# Editing a nanobody against a bacterial acylphosphatase

The target was an acylphosphatase from Eubacteriales: MKRYYIIVEGRVQGVGFRYFVQSIAAGYGLTGWVRNLENGMVDMEVQGEDALIHKFMTAVRKGNHFIRVEDYSMKPIALGVDSKFKIKY

The starting binder was a 123-residue nanobody: DVQLVESGGGLVQPGGSLRLSCAASGRTFSIKQMGWFRQAPGKEREFIGAIIWKSGTTYYALSEKGRFTISRDNSKNTLYLQMNSLRPEDTAVYYCAAATLLTDASRFKGDYWGQGTLVTVSS

Predicted structure:
Amino acid sequence: MKRYYIIVEGRVQGVGFRYFVQSIAAGYGLTGWVRNLENGMVDMEVQGEDALIHKFMTAVRKGNHFIRVEDYSMKPIALGVDSKFKIKY
Amino acid sequence: DVQLVESGGGLVQPGGSLRLSCAASGRTFSIKQMGWFRQAPGKEREFIGAIIWKSGTTYYALSEKGRFTISRDNSKNTLYLQMNSLRPEDTAVYYCAAATLLTDASRFKGDYWGQGTLVTVSS
Repeated sequence: MKRYYIIVEGRVQGVGFRYFVQSIAAGYGLTGWVRNLENGMVDMEVQGEDALIHKFMTAVRKGNHFIRVEDYSMKPIALGVDSKFKIKY
Repeated sequence: DVQLVESGGGLVQPGGSLRLSCAASGRTFSIKQMGWFRQAPGKEREFIGAIIWKSGTTYYALSEKGRFTISRDNSKNTLYLQMNSLRPEDTAVYYCAAATLLTDASRFKGDYWGQGTLVTVSS
């Protein structure tokens, strides 16, 4: 069980990215949250089985026709308490 | 590691302009963001704005009123700050900083810092 703080940048706002992230996280049974930042980036906290978090990150970085992740940072953090993966506003 | 050297500071009259430069050297491949800060005498260090290195996207502190423009020359590993319509309250030491992680404005913590360049706005 691991938890990470992740920031992504690129074409990640106004393109359905937070829904895309939430869908993938839910599919792997991961908990946490994802949020748009005022500087055009997106940050998130993701918790679950470490191998599944890495699969999640691979899928997120792959993006789709509208979503392009150009760079990211990923940092281990202390475990938190979440029941699901939420979009924060 | 990474070394940062600011230049371009000096004395300028109110309403004037200055362009600051920050040359990065060393292991510059590790840089994900670069930014500008300033510190007036007796005040805390203030974030001005940053550039996300790979995409070139810029963002600024909420207090910034559009007089300052951040840019980069990727071929020279150099960050710039163009300051226009300068006022006496812009008098400060201006610092360049580099971060090895992506961060937002409230969490931007430079891993590497320059020594600063003094800007004095006075008539």

The site lay mostly on the target's strands, where Tyr5, Ile7 and Met41 offered hydrophobic surface alongside acidic Glu9, Glu70 and Asp71, with Asn39 in a nearby loop. The nanobody met it with all three binding loops, CDR1 to CDR3. Residues are numbered sequentially along each chain. All structures and outcomes here were computed, so each ranking is a prediction with no experiment behind it.

Round 1. Changing the binder's threonine 103 to tyrosine, in CDR3, left the ranking about the same. Both side chains only grazed the target's Ile7, Asn39 and Met41. Binder Lys32 gained a hydrogen bond to the backbone of target Tyr72, but the starting design remained the running best.

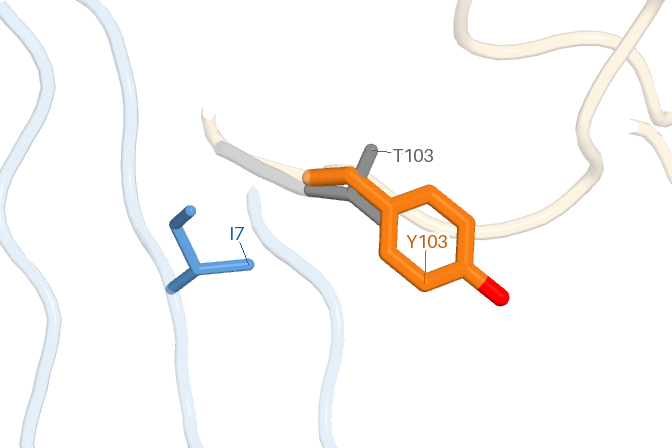
Threonine 103 to tyrosine near target Ile7, with the old side chain gray, the new one orange and target residues blue. Only one of the repeated predictions is pictured each time, with dashes for its possible hydrogen bonds; the description keeps to bonds found in a majority of the models.

Round 2. Leucine 102 to aspartate, also in CDR3, ranked far worse. The leucine had nestled against target Ile7, Glu9, Met41, Tyr72 and Ser73, with a backbone hydrogen bond to Ser73. The variant could not be placed reliably, plausibly because a negative charge suited neither the hydrophobic neighbors nor Glu9.

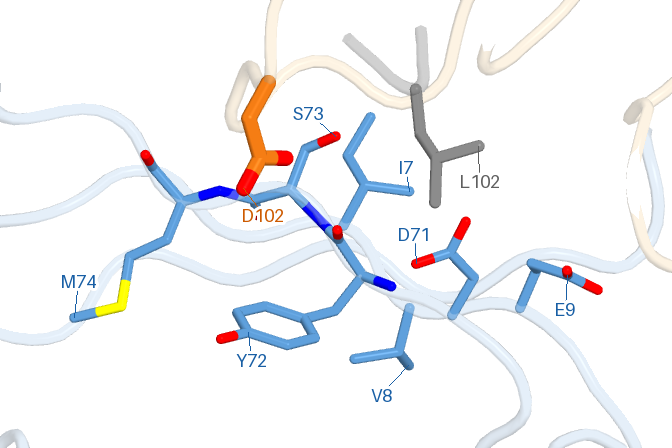
Leucine 102 to aspartate, overlaid on the earlier pose beside target Ile7, Glu9 and Tyr72.

Round 3. With leucine 102 changed to valine, the modelled interface deteriorated sharply. No dependable pose emerged, although valine is also hydrophobic. Being shorter and branched closer to the backbone, it probably could not fill the same space against target Ile7 and Met41.

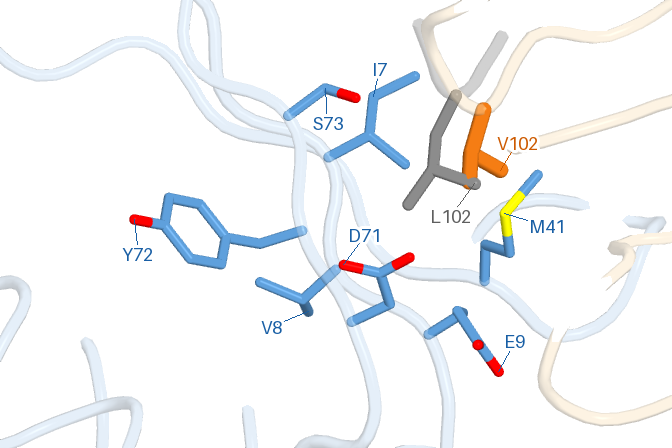
Leucine 102 to valine, overlaid on the earlier pose beside target Ile7, Met41 and Tyr72.

Round 4. Leucine 102 to asparagine ranked far below the running best, and its placement was uncertain. Asparagine is close to leucine in size and uncharged, which suggests that polarity was enough to spoil the packing.

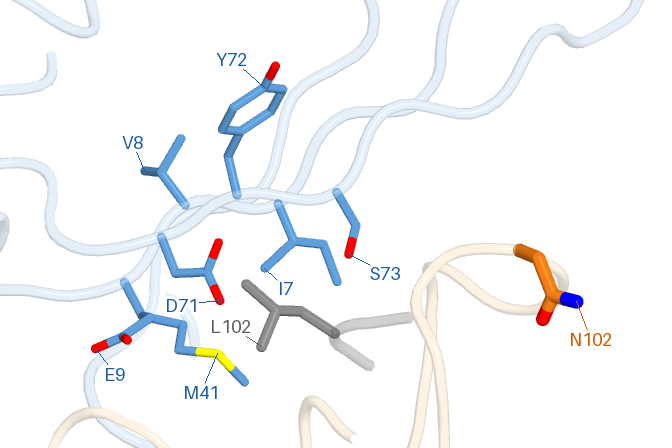
Leucine 102 to asparagine, overlaid on the earlier pose beside target Ile7, Glu9 and Met41.

Round 5. Changing leucine 102 to serine made the modelled interface much worse, with no trustworthy pose. Small and polar, serine presumably offered neither leucine's reach nor its oily surface. Leu102 stayed.

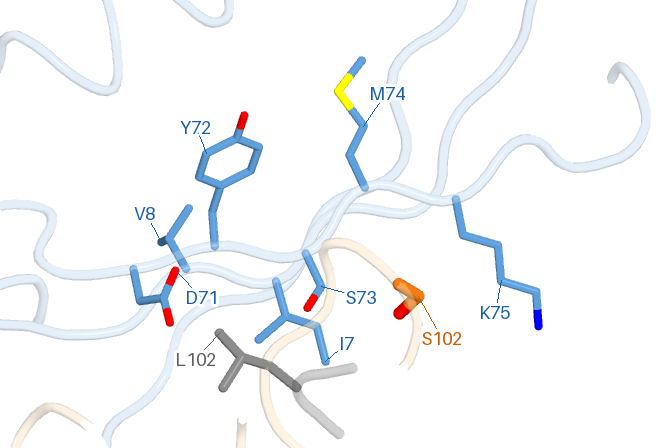
Leucine 102 to serine, overlaid on the earlier pose beside target Ile7, Tyr72 and Ser73.

Round 6. In CDR2, lysine 54 to glutamate ranked worse. The lysine had hydrogen-bonded to the backbone of target Glu70 and leaned on Asp71. The variant's position was unclear, but repulsion from this acidic patch is a reasonable explanation.

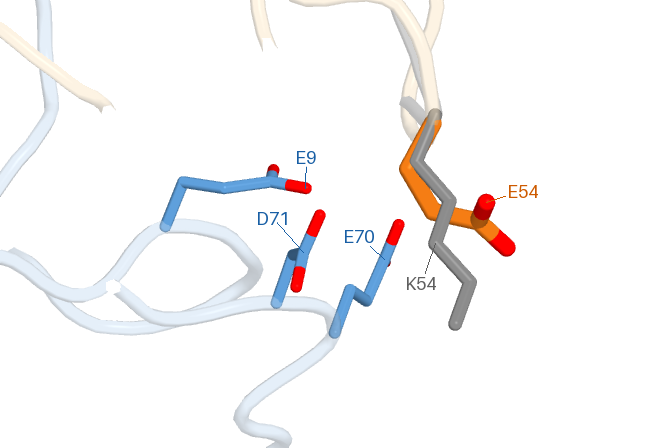
Lysine 54 to glutamate near target Glu9, Glu70 and Asp71.

Round 7. Leucine 101 to tyrosine, in CDR3, made little difference to the ranking and was not kept. Leucine had rested on target Ser73, whereas tyrosine only brushed it, and binder Leu102 also lost its packing there. The larger side chain found no new partners.

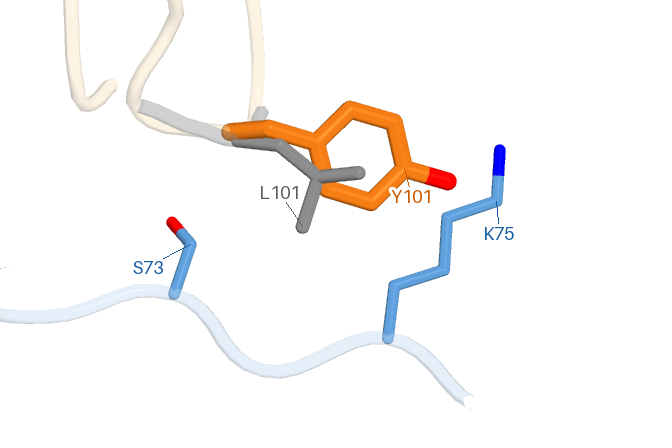
Leucine 101 to tyrosine near target Ser73 and Lys75.

Round 8. Lysine 32 to tyrosine, in CDR1, ranked far worse. The lysine had formed a salt bridge with target Asp71, which a neutral ring cannot replace. The variant had no reliable placement, suggesting that this charge pair helped position the nanobody, though tyrosine's bulk may also have mattered.

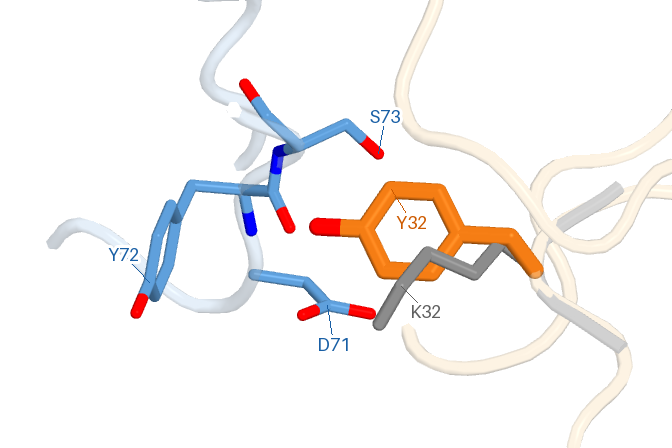
Lysine 32 to tyrosine, overlaid on the earlier pose beside target Asp71, Tyr72 and Ser73.

Round 9. After threonine 103 was changed to tryptophan, the ranking held about level. Even this large ring merely skimmed target Ile7, Asn39 and Met41, as threonine had, while binder Leu102 lost its packing against Ser73. Extra bulk here seemed to have little to engage.

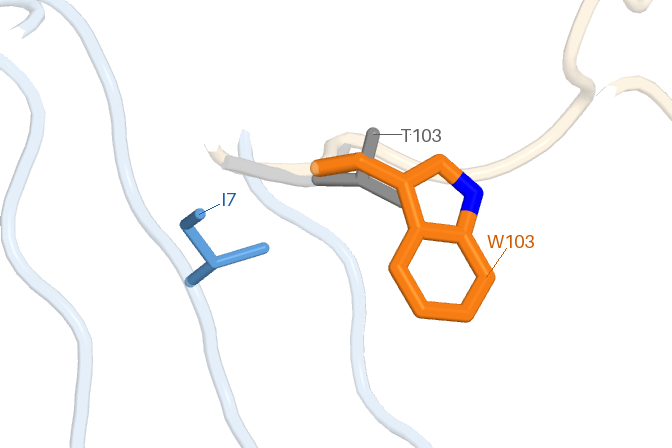
Threonine 103 to tryptophan near target Ile7.

Round 10. Alanine 105 to serine, in CDR3, ranked about the same. Each made only glancing contact with target Asn39, and the added hydroxyl formed no hydrogen bond across the interface. The starting design was still the running best.

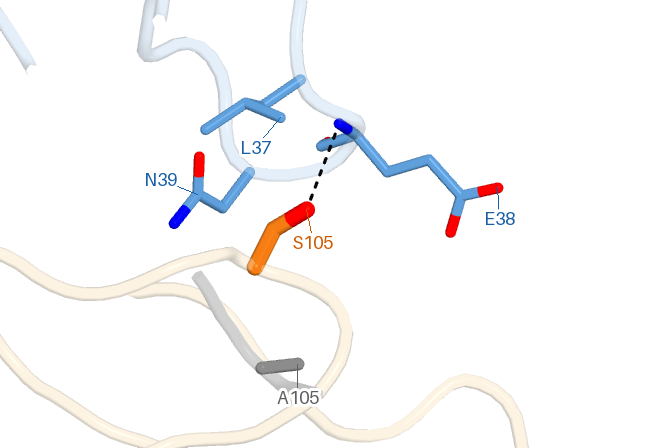
Alanine 105 to serine near target Leu37, Glu38 and Asn39.

Round 11. Threonine 57 to arginine, in CDR2, ranked better and became the running best. Threonine had made no consistent target contact, but the long, positive arginine formed a salt bridge with Glu9 and a hydrogen bond to the Asn39 backbone. The backbone of binder Thr103 also bonded to Asn39. These gains apparently outweighed binder Leu102's lost packing against Glu9.

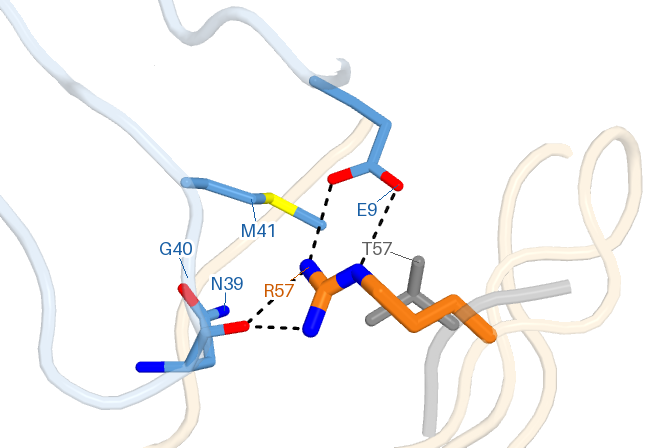
Threonine 57 to arginine near target Glu9, Asn39 and Met41.

Round 12. With leucine 101 changed to phenylalanine, the modelled interface improved, and the edit was carried forward with Arg57. Leucine had engaged only target Ser73, while the ring lay against Tyr5, Ile7, Ser73, Met74 and Lys75. Elsewhere in the binder, Lys32 gained a hydrogen bond to the target's Tyr72 backbone, Lys54 lost its bond to Glu70, and Asp104 no longer sat close to the like-charged target Asp43. Broader packing probably drove the gain. Tyrosine had not achieved it, perhaps because of its hydroxyl, though it was tried without Arg57.

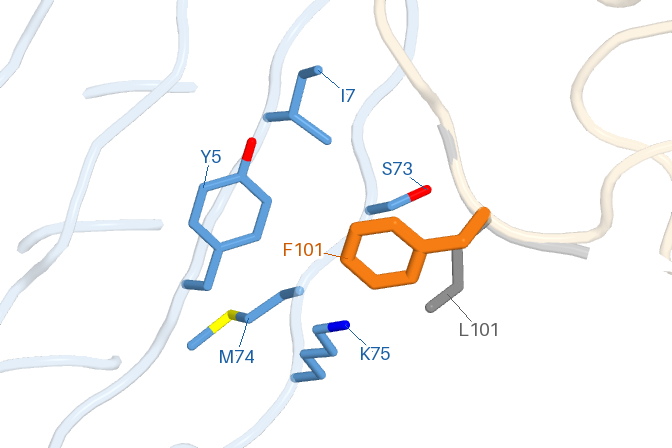
Leucine 101 to phenylalanine among target Tyr5, Ile7, Ser73, Met74 and Lys75.

Round 13. Isoleucine 52 to glycine, in CDR2, ranked better and joined the running best. Isoleucine had pressed against target Glu9 and Met41, whereas glycine scarcely reached Glu9. Binder Arg57 gave up its bonds to Glu9 and Asn39, instead settling against target Gly10, hydrogen-bonding to that residue's backbone and forming a salt bridge with Glu70. Removing the side chain may have provided the room or flexibility for this shift.

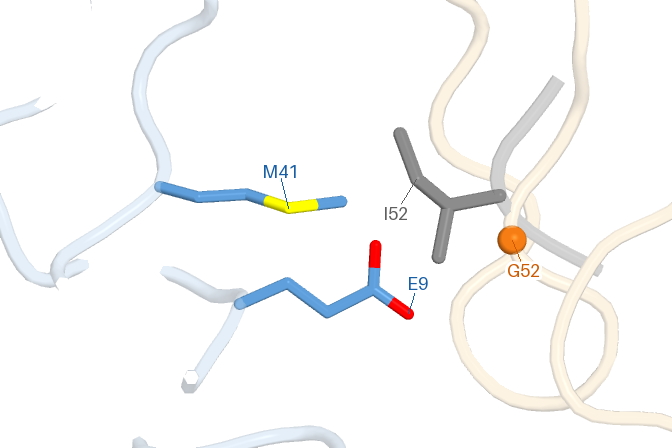
Isoleucine 52 to glycine near target Glu9 and Met41.

Round 14. Returning phenylalanine 101 to leucine ranked far worse. The ring's broad contact shrank to target Ser73 alone, supporting the idea that its packing mattered, now with Gly52 in place too.

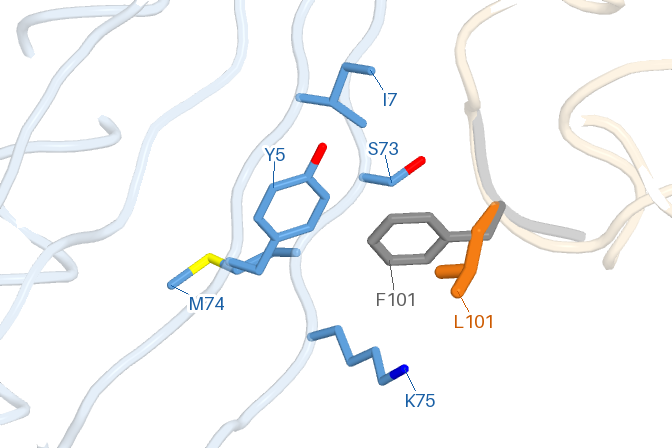
Phenylalanine 101 to leucine among target Tyr5, Ile7, Ser73, Met74 and Lys75.

Round 15. When phenylalanine 101 was changed to methionine, the modelled interface deteriorated, though less than with leucine. Methionine still reached target Ser73 and Lys75 but lost Tyr5, Ile7 and Met74. A flexible chain seemed only a partial substitute for the flat ring, and Phe101 stayed.

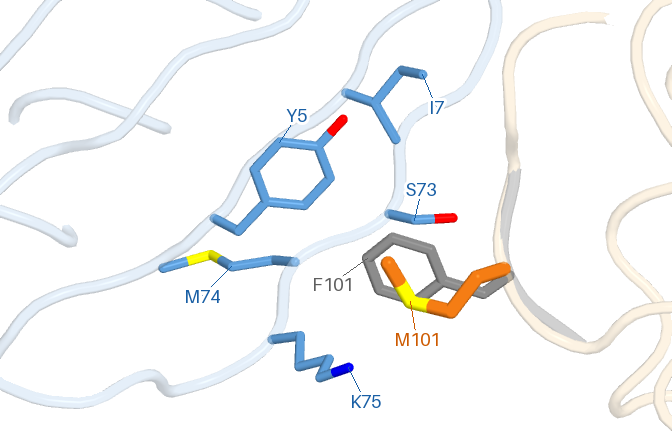
Phenylalanine 101 to methionine among target Tyr5, Ile7, Ser73, Met74 and Lys75.

Round 16. Leucine 102 to aspartate, now made in the updated running best, again ranked far worse. Leucine had contacted target Glu9, Met41, Asp71, Tyr72 and Ser73, and the variant yielded no convincing pose. The gains elsewhere apparently could not offset lost packing and a negative charge beside two acidic residues.

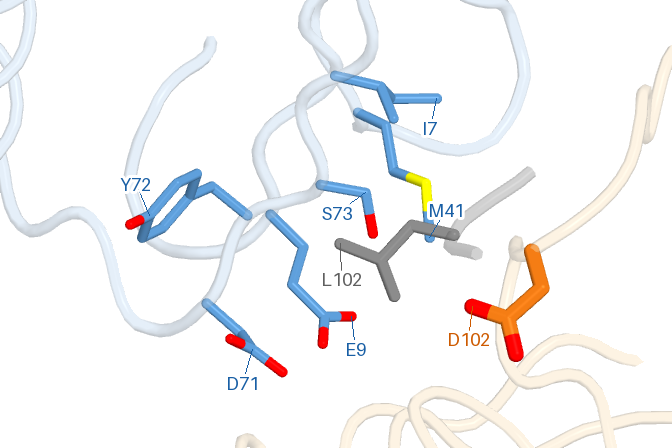
Leucine 102 to aspartate, overlaid on the earlier pose beside target Glu9, Met41 and Asp71.

The best design combined threonine 57 to arginine, leucine 101 to phenylalanine and isoleucine 52 to glycine. It ranked far better than the start, and its interface was predicted with confidence.

Its sequence was: DVQLVESGGGLVQPGGSLRLSCAASGRTFSIKQMGWFRQAPGKEREFIGAIGWKSGRTYYALSEKGRFTISRDNSKNTLYLQMNSLRPEDTAVYYCAAATFLTDASRFKGDYWGQGTLVTVSS

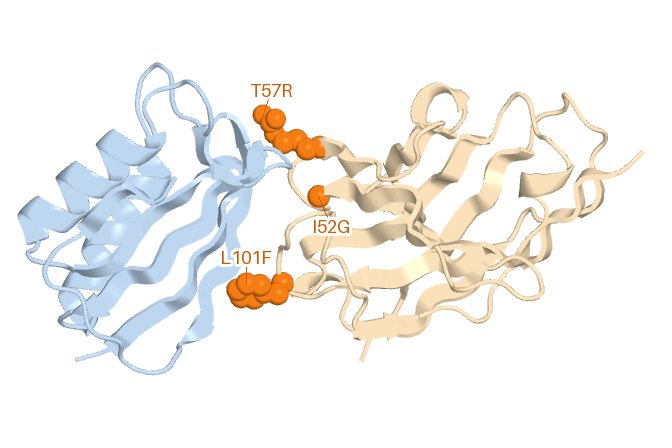
The final complex, with the target pale blue, the binder pale orange and side chains that differ from the start as orange spheres.

Against this target, the predictions favored a hydrophobic pair in CDR3: phenylalanine at 101 to span target Tyr5, Ile7 and Ser73 through Lys75, and leucine at 102 against Met41 and Tyr72. They also favored positive side chains facing the acidic patch, with binder Lys32 and Lys54 at Asp71 and Arg57 at Glu70. Glycine was preferred to isoleucine at 52, and in that design binder Ser55 and Tyr59 hydrogen-bonded to target Glu9. The predictions argued against shorter, polar or acidic residues at 102, leucine or methionine at 101, glutamate at 54 and tyrosine at 32. Large rings at 103 and a hydroxyl at 105 brought no predicted benefit.